# A nanobody at the tyrosine of a BolA-like protein

On a helix of the BolA-like protein from Chlamydomonadales sits a tyrosine, which offers a binding partner both an aromatic ring to lean on and a hydroxyl for hydrogen bonds. The surface around it was the target for a 126-residue nanobody, varied in steps that each began from the best design so far. All structures and outcomes here are computed predictions, untested by experiment.

Target sequence: MAEASGPISNAIKTKLTEALQPTSMRLVNQSSAHSGHFGHDGSAASDSGETHFKLEVVSTRFDKMPMIKRHQLIYSLLDEEIKAGVHALTMSTKTPTEAAR

Starting nanobody: AVQLQASGGGFVQPGGSLRLSCAASGFTFSDYSMGWFRQAPGKEREFVSAIHYFVDRTYYADSVKGRFTISRDNSKNTVYLQMNSLRAEDTATYYCARLDRDIISGGESTADYAVWGQGTQVTVSS

Folding the sequences together gives this model.
């Protein structure tokens, strides 16, 4: 599965790498439903075809953090990208211990 | 017990307005995205609208965009659906539901929602 590429994707990767120092991260652009994208909404994400993502991230920064707090942290870190028109972000957020199972 | 109570339905003429409310109890309301679905007789339950619990994002089915507005009040544990410019095809039982997955888009499939209200009837007829 190819890693996501593009200006929104690169910003997401940079911000999450700096904030979470992940042991692994995968970001996949899932905006592949060409016929399901009716009209541009004028956003940067729509213009670059970067509206739907799947994120897998493993980080020790999630230690002792409930799942909802991990997701809220990521939403806060990506505030600009969400405002740029990212419509969907599906997340898997694990510690290294959780990922090794 | 986890409960969702939808209310505010009724009989209205085409072009009219209604506001639906869905009161939640038995769980931490502010931790969950919420959705509205509807079901007309003989049809499958279909997505109407969703609102995310944390980010400022709302979603609408194409058939209701520009006419319906979803909102929430976490202090009252309530999600709302303001329905304007109502049409005969909006006639249905409207259900509120709790999204049990964290999806920004709010989940458009009934399979994404585990907790459902009883529904409230909306009838649009001249």
């Amino acid at each position: 599965m190819a890693e996501a590429s593009g200006p929104i994707s690169n910003a997401i990767k940079t911000k999450l790498t700096e904030a979470l120092q992940p042991t692994s991260m995968r970001l996949v652009n899932q905006s592949s439903a060409h016929s399901g994208h009716f009209g541009h909404d004028g956003s940067a994400a729509s213009d670059s075809g970067e509206t739907h993502f799947k994120l897998e991230v493993v980080s020790t920064r999630f230690d002792k953090m409930p799942m909802i707090k991990r997701h809220q942290l990521i939403y806060s870190l990506l505030d600009e990208e969400i405002k740029a028109g990212v419509h969907a972000l599906t997340m898997s957020t694990k510690t290294p211990t959780e990922a090794a199972r | 017990a986890v409960q969702l109570q939808a209310s505010g339905g009724g009989f209205v003429q085409p072009g009219g307005s209604l506001r639906l409310s869905c009161a939640a109890s038995g769980f931490t309301f502010s931790d969950y995205s919420m959705g509205w679905f509807r079901q007309a007789p003989g049809k499958e339950r279909e997505f109407v609208s969703a609102i995310h619990y944390f980010v400022d994002r709302t979603y609408y089915a194409d058939s209701v965009k520009g006419r319906f507005t979803i909102s929430r009040d976490n202090s009252k544990n309530t999600v709302y659906l303001q329905m304007n410019s109502l049409r005969a095809e909006d006639t249905a039982t409207y259900y509120c539901a709790r999204l049990d997955r964290d999806i920004i888009s709010g989940g458009e499939s009934t399979a994404d929602y585990a907790v459902w209200g009883q529904g409230t009837q909306v009838t649009v007829s001249s």

Numbering runs sequentially along each chain and follows no antibody scheme. The target's tyrosine is Tyr75, and the site also takes in Ile68, His71, Gln72 and Ile82 on helices, Val86 and His87 in a loop, and a strand from Ala88 to Thr90. The nanobody met this surface with its binding loops, CDR1, CDR2 and CDR3.

## Step 1: Histidine 52 to alanine

In the binder's CDR2, His52 lay against target Tyr75 and hydrogen-bonded to it. Once it became alanine, the binder was predicted to grip the target far more loosely than the starting design did.

No reliable bound structure emerged, and the mutation was dropped. A methyl group probably could not replace either the ring's surface or its hydrogen bond.

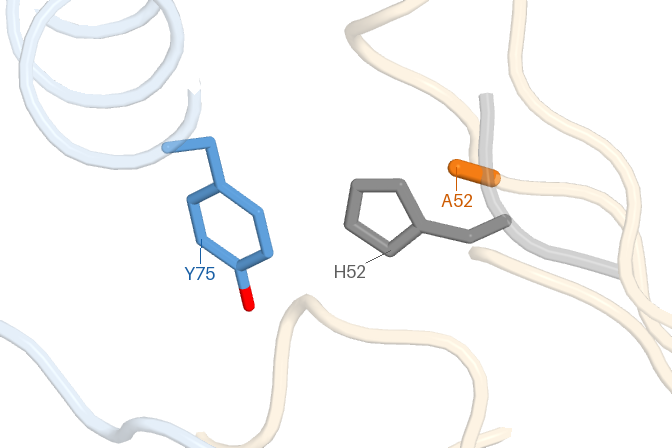
Histidine 52 to alanine beside target Tyr75, with the old side chain in gray, the new one in orange and the target in blue. Throughout, dashed lines are the polar contacts of just the one model drawn; the discussion ignores those that don't recur across predictions.

## Step 2: Phenylalanine 54 to threonine

Binder Phe54, also in CDR2, rested on target Gln72 and Tyr75. Swapping it for threonine had a large predicted consequence for complex formation: a loss.

The nanobody could not be placed with confidence, so Phe54 stayed. A small, polar side chain likely covered too little of the helix.

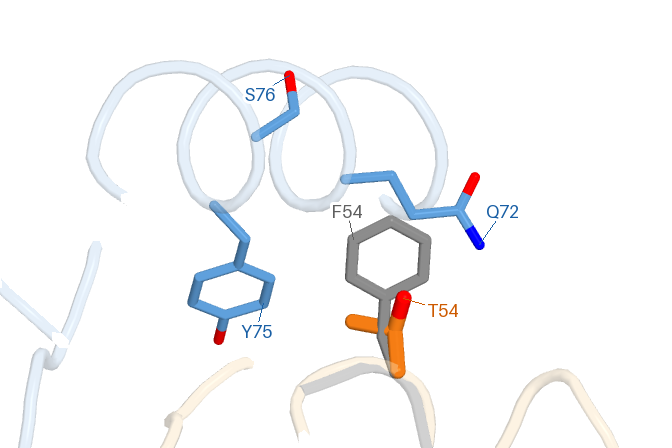
Phenylalanine 54 to threonine, with target Gln72, Tyr75 and Ser76.

## Step 3: Tyrosine 59 to glutamine

Tyr59 of CDR2 formed a hydrogen bond to the backbone of target His87. Glutamine there rendered the binder about as potent, in the prediction, as the starting design.

Gln59 found no lasting partner, and binder Arg57 stopped leaning on target Ile82, suggesting that these contacts contributed little. With nothing gained, tyrosine was retained.

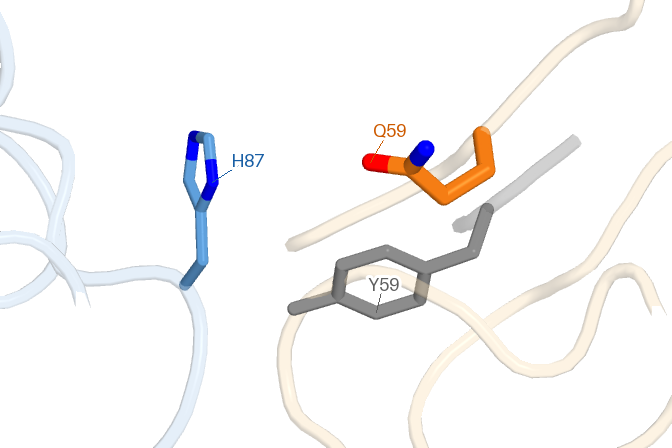
Tyrosine 59 to glutamine, next to target His87.

## Step 4: Tyrosine 53 to leucine and aspartate 102 to methionine

Tyr53 of CDR2 sat against target Ile68 and Gln72, while Asp102 of CDR3 hydrogen-bonded to target His71 and Tyr75 and also pressed on the latter. With leucine and methionine in their places, predicted affinity fell steeply.

There was no trustworthy complex to inspect, and both mutations were discarded. Losing the ring, the carboxylate or both could have been responsible.

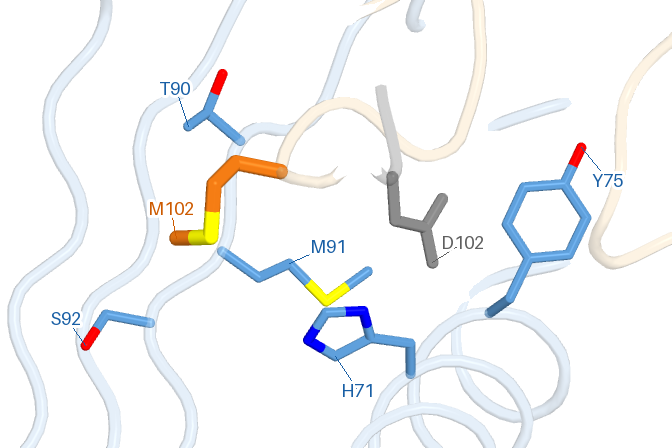
Aspartate 102 to methionine, with target residues including His71, Tyr75 and Thr90.

## Step 5: Phenylalanine 54 to leucine

This step replaced binder Phe54, the ring on target Gln72 and Tyr75, with another hydrophobic side chain. Once leucine was in, the modelled grip was much looser than that of the starting design.

The variant had no dependable binding position and was set aside. Hydrophobicity alone seemed insufficient: leucine, like threonine, lacks a broad, flat face.

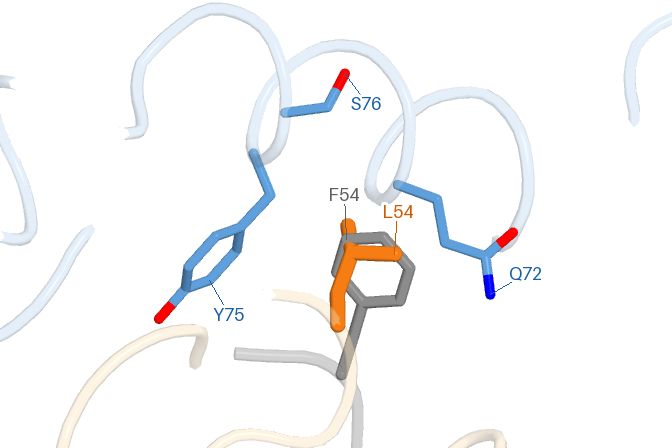
Phenylalanine 54 to leucine, with target Gln72, Tyr75 and Ser76.

## Step 6: Serine 105 to glycine

Ser105 of CDR3 shared a backbone-to-backbone hydrogen bond with target His87. For complex formation, the computed result of trimming it to glycine was a gain, and this became the best design so far.

Gly105 kept the bond, which needs no side chain, and binder Ile104 added a backbone pairing with target Leu89. Glycine's wider range of backbone angles may have let the loop line up with the target's strand.

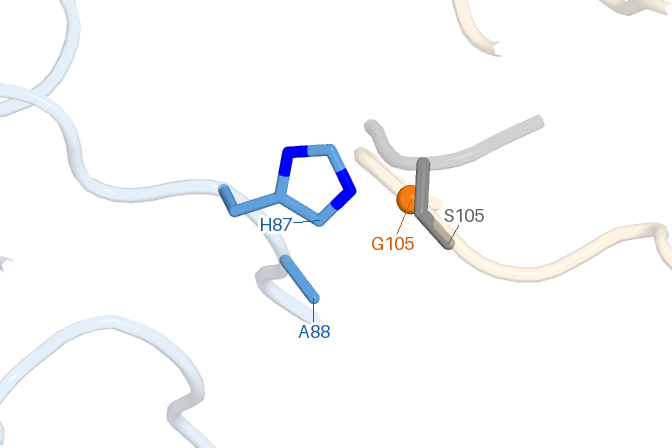
Serine 105 to glycine, near target His87 and Ala88.

## Step 7: Phenylalanine 54 to leucine, alongside Gly105

Leucine was again substituted for binder Phe54, the partner of target Gln72 and Tyr75, now in the design carrying Gly105. It was predicted to leave the binder far less potent than the best design so far.

Again no convincing complex formed, and Phe54 remained. The improvement in CDR3 apparently could not make up for the missing ring.

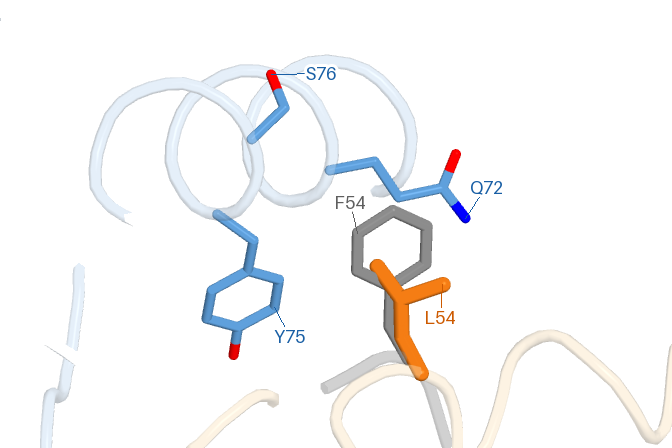
Phenylalanine 54 to leucine, shown beside target Gln72, Tyr75 and Ser76.

## Step 8: Glycine 106 to proline

Gly106 of CDR3 had no consistent contact with the target. With proline there, predicted affinity rose, and the mutation was carried forward.

Pro106 settled against target Phe38 and His87. Binder Val55 also reached target Ile82, and the backbones of binder Asp102 and Ile103 gained hydrogen bonds to target Tyr75. Proline restricts the backbone and sits well against aromatic rings, so it may have both steadied the loop and added contact surface.

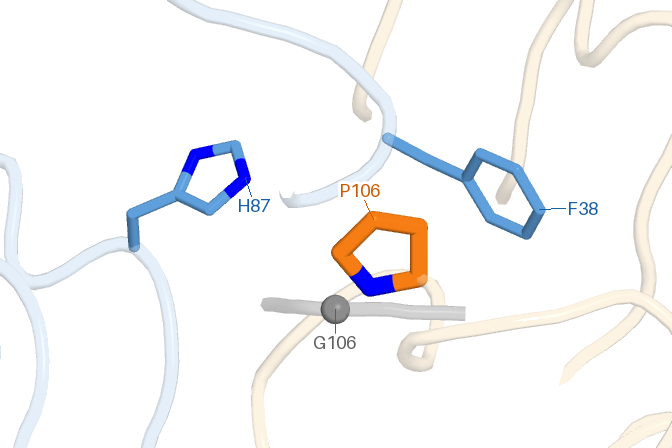
Glycine 106 to proline near target Phe38 and His87, with the old binder laid onto the new pose.

## Step 9: Isoleucine 104 to leucine and serine 109 to leucine

In CDR3, Ile104 nestled among target Tyr75, Ile82, Ala88 and Leu89, while Ser109 only grazed target Phe38. Once both became leucine, the binder was expected to hold the target more tightly, and both were kept.

Leu104 still touched target Tyr75, Ile82 and Leu89, preserved the backbone pairing with Leu89, and added a hydrogen bond from its backbone to Tyr75. Leu109 made no regular contact. Binder His52 regained its hydrogen bond to target Tyr75, while the backbones of binder residues 102 and 103 lost theirs and Arg57 stopped packing against target Ile82. Leucine's different branching may have suited position 104, but neither mutation was tried alone, so the credit cannot be assigned.

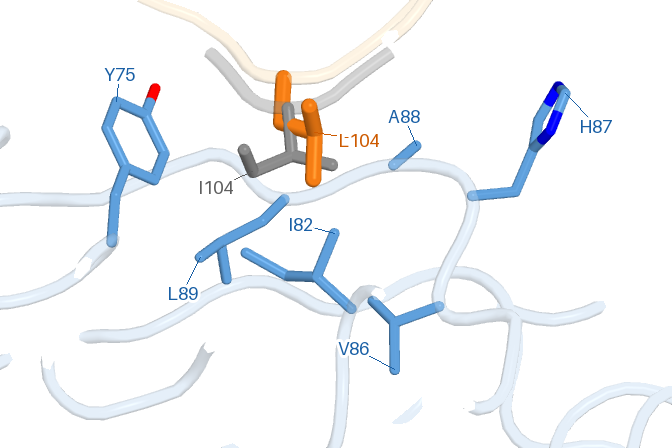
Isoleucine 104 to leucine, with target Tyr75, Ile82 and Val86 through Leu89.

## Step 10: Arginine 101 to lysine

Arg101 of CDR3 just brushed target Thr90. Exchanging it for lysine made essentially no difference to predicted complex formation.

Lys101 kept the positive charge but had no stable contact, which suggests a position on the margin of the interface. Arginine stayed.

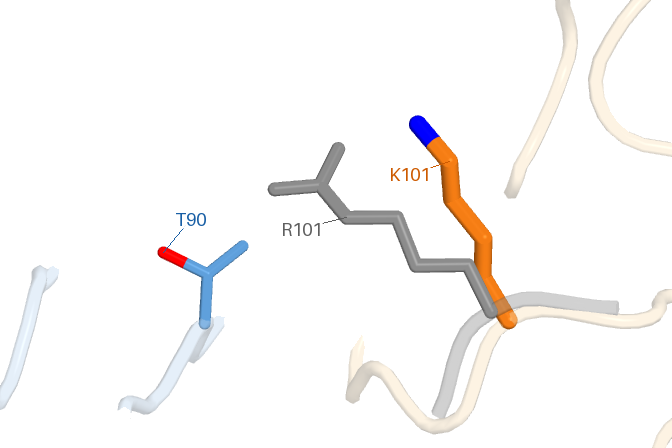
Arginine 101 to lysine, near target Thr90.

## Step 11: Arginine 57 to phenylalanine

Arg57 of CDR2 donated hydrogen bonds to the backbone of target Ile82 and Val86. Phenylalanine rendered the modelled binder much less potent than the best design so far and was rejected.

The new ring lay against target Ile82 and His87, while binder Tyr59 lost its packing on that histidine. Phenylalanine's side chain has no donor for backbone carbonyls, and its nonpolar contact was presumably a poor trade.

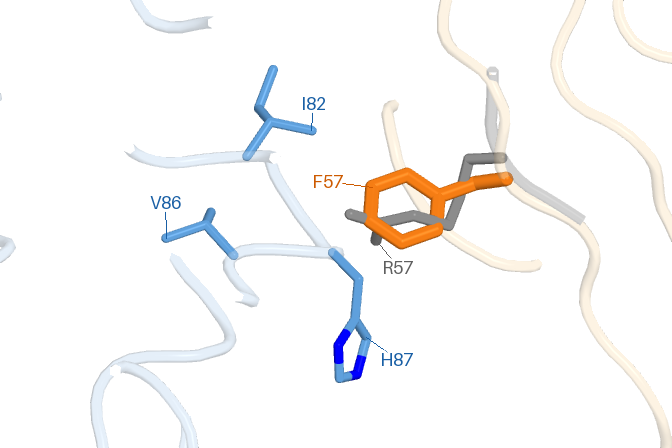
Arginine 57 to phenylalanine, with target Ile82, Val86 and His87.

## Step 12: Isoleucine 103 to tyrosine

Ile103 of CDR3 leaned on Thr90 in the target's strand. With tyrosine in its place, computed affinity went up, giving a new best design so far.

Tyr103 rested on the same threonine. Binder Pro106 renewed a lapsed contact with target His87, and binder Leu104 no longer packed against target Tyr75. A flat ring may cover the strand better, though these contacts do not settle the matter.

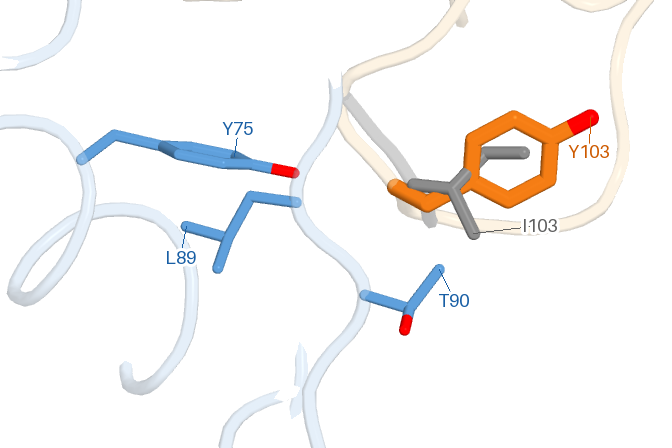
Isoleucine 103 to tyrosine, with target Tyr75, Leu89 and Thr90.

## Step 13: Tyrosine 103 to lysine

The binder's new Tyr103, lying on target Thr90, was next changed to lysine. Once that was done, the predicted grip was looser than that of the best design so far, so tyrosine was kept.

Lys103 still reached target Thr90. Binder Leu104 picked up target Ala88, while binder Pro106 let go of target His87. Isoleucine, tyrosine and lysine all touched the threonine, so the advantage probably lay in the ring's shape or its influence on the loop.

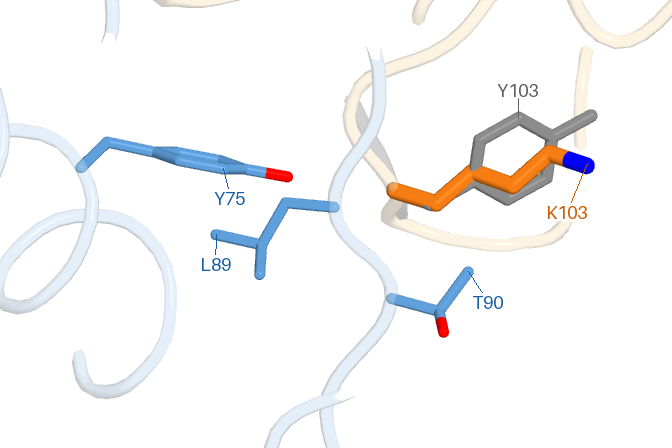
Tyrosine 103 to lysine, with target Tyr75, Leu89 and Thr90.

## Step 14: Tyrosine 53 to glutamine

By now binder Tyr53 spanned target Ile68, Gln72 and Tyr75. Replacing it with glutamine brought a heavy loss in predicted complex formation, and the mutation went no further.

Gln53 only skimmed target Ile68, and Asp31 of CDR1 lost its hold on that residue. Binder Asp102 and Leu104 gained packing against target Tyr75, but this apparently could not replace a ring laid along the helix.

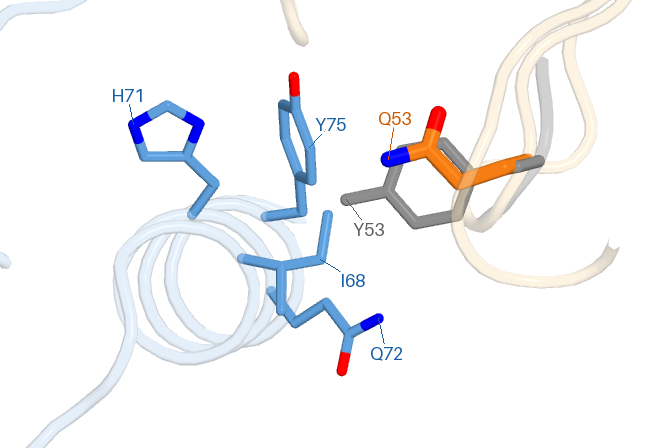
Tyrosine 53 to glutamine, with target Ile68, His71, Gln72 and Tyr75.

## Step 15: Leucine 104 to tyrosine

Binder Leu104 touched target Ile82 and Leu89, and its backbone hydrogen-bonded to target Tyr75 and Leu89. Tyrosine was predicted to make the binder far less potent, so leucine remained.

Tyr104 spread across target Tyr75, Ile82 and Val86 through Leu89, kept the strand pairing and hydrogen-bonded to the Val86 backbone. Binder Pro106 also reached target Phe38. However, target Tyr75 lost its hydrogen bonds to binder His52 and the backbone of residue 104, along with its contact with binder Tyr53. The bulkier ring may have pushed these partners apart, a reminder that a residue can touch more while the whole interface fits less well.

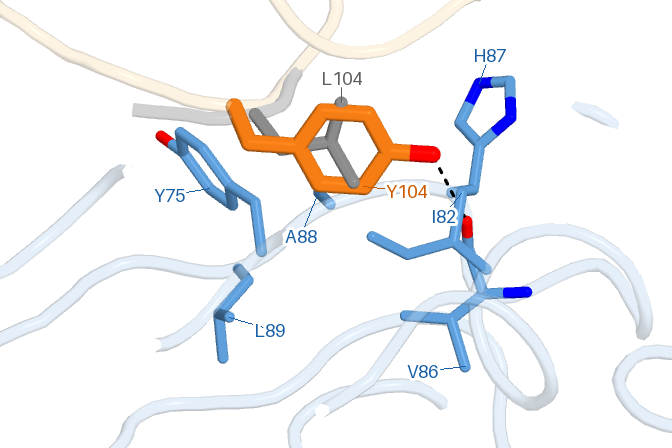
Leucine 104 to tyrosine, with target Tyr75, Ile82 and Val86 through Leu89.

## Step 16: Tyrosine 53 to phenylalanine

This mutation removed only the hydroxyl from binder Tyr53, which lay on target Ile68, Gln72 and Tyr75. With phenylalanine, predicted affinity dropped sharply, and tyrosine was retained.

Phe53 touched the same residues, so the contacts do not explain the loss. The hydroxyl seemed to matter even without an evident hydrogen bond to the target.

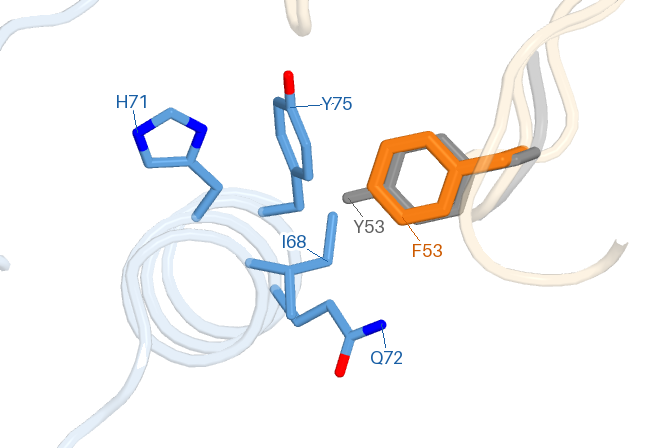
Tyrosine 53 to phenylalanine, with target Ile68, His71, Gln72 and Tyr75.

## Step 17: Aspartate 102 to histidine

Binder Asp102 hydrogen-bonded to target His71 and Tyr75 and pressed against His71. Once it became histidine, the binder was expected to grip more loosely than the best design so far, which stood unchanged.

His102 touched target Ile68 and bonded to target Tyr75 through its backbone, leaving His71 behind. Binder His52 lost its hydrogen bond to Tyr75, and binder Tyr53 and Pro106 lost their packing on target Tyr75 and His87, respectively. A compact carboxylate probably bridges the target's histidine and tyrosine better than a ring can.

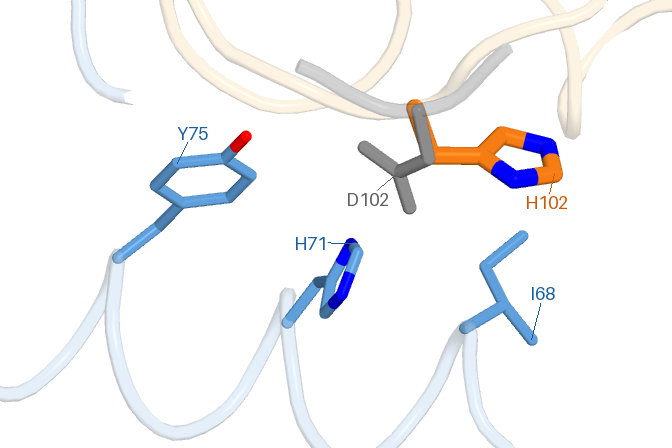
Aspartate 102 to histidine, with target Ile68, His71 and Tyr75.

## Step 18: Arginine 57 to aspartate

Binder Arg57 now hydrogen-bonded to the backbone of target Ile82, Val86 and His87. The predicted effect of aspartate on complex formation was a loss, and arginine stayed.

Asp57 made only glancing contact with those residues. Binder Val55 and Pro106 slipped off target Ile82 and His87, respectively, while binder Leu104 gained target Ala88. Like phenylalanine, aspartate lacks arginine's reach and hydrogen-bond donors, which likely accounts for both setbacks.

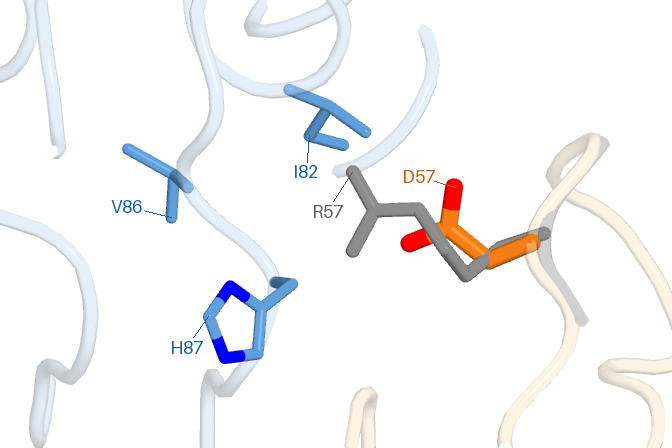
Arginine 57 to aspartate, with target Ile82, Val86 and His87.

## What this target wants from a binder

The best design overall came from step 12 and was predicted to bind far better than the start. Its mutations all lay in CDR3: Tyr103, Leu104, Gly105, Pro106 and Leu109.

Final nanobody: AVQLQASGGGFVQPGGSLRLSCAASGFTFSDYSMGWFRQAPGKEREFVSAIHYFVDRTYYADSVKGRFTISRDNSKNTVYLQMNSLRAEDTATYYCARLDRDYLGPGELTADYAVWGQGTQVTVSS

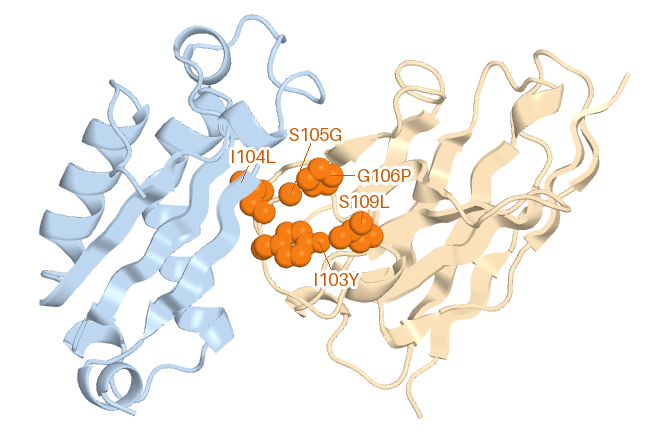
The whole final complex, with the target in pale blue, the binder in pale orange and side chains that differ from the start as orange spheres.

The predictions favored surrounding target Tyr75 and its helix with rings and hydrogen bonds. On the binder, that meant histidine at 52, tyrosine with its hydroxyl at 53, phenylalanine at 54, and an aspartate at 102 that also engaged target His71. They also favored a long hydrogen-bond donor, arginine, at binder position 57 to reach the target's backbone.

Along the target's loop and strand, they favored a CDR3 with an aromatic ring at 103, a medium-sized aliphatic side chain at 104, glycine at 105 and proline at 106. Binder positions 59 and 101 each tolerated the one substitution tried, and the separate value of Leu109 remained unknown.

The changes to avoid, by these predictions, were removing the rings at binder positions 52 to 54, dropping the hydroxyl at 53, giving up the side-chain hydrogen bonds at 57 or 102, and placing lysine at 103 or a bulky ring at 104.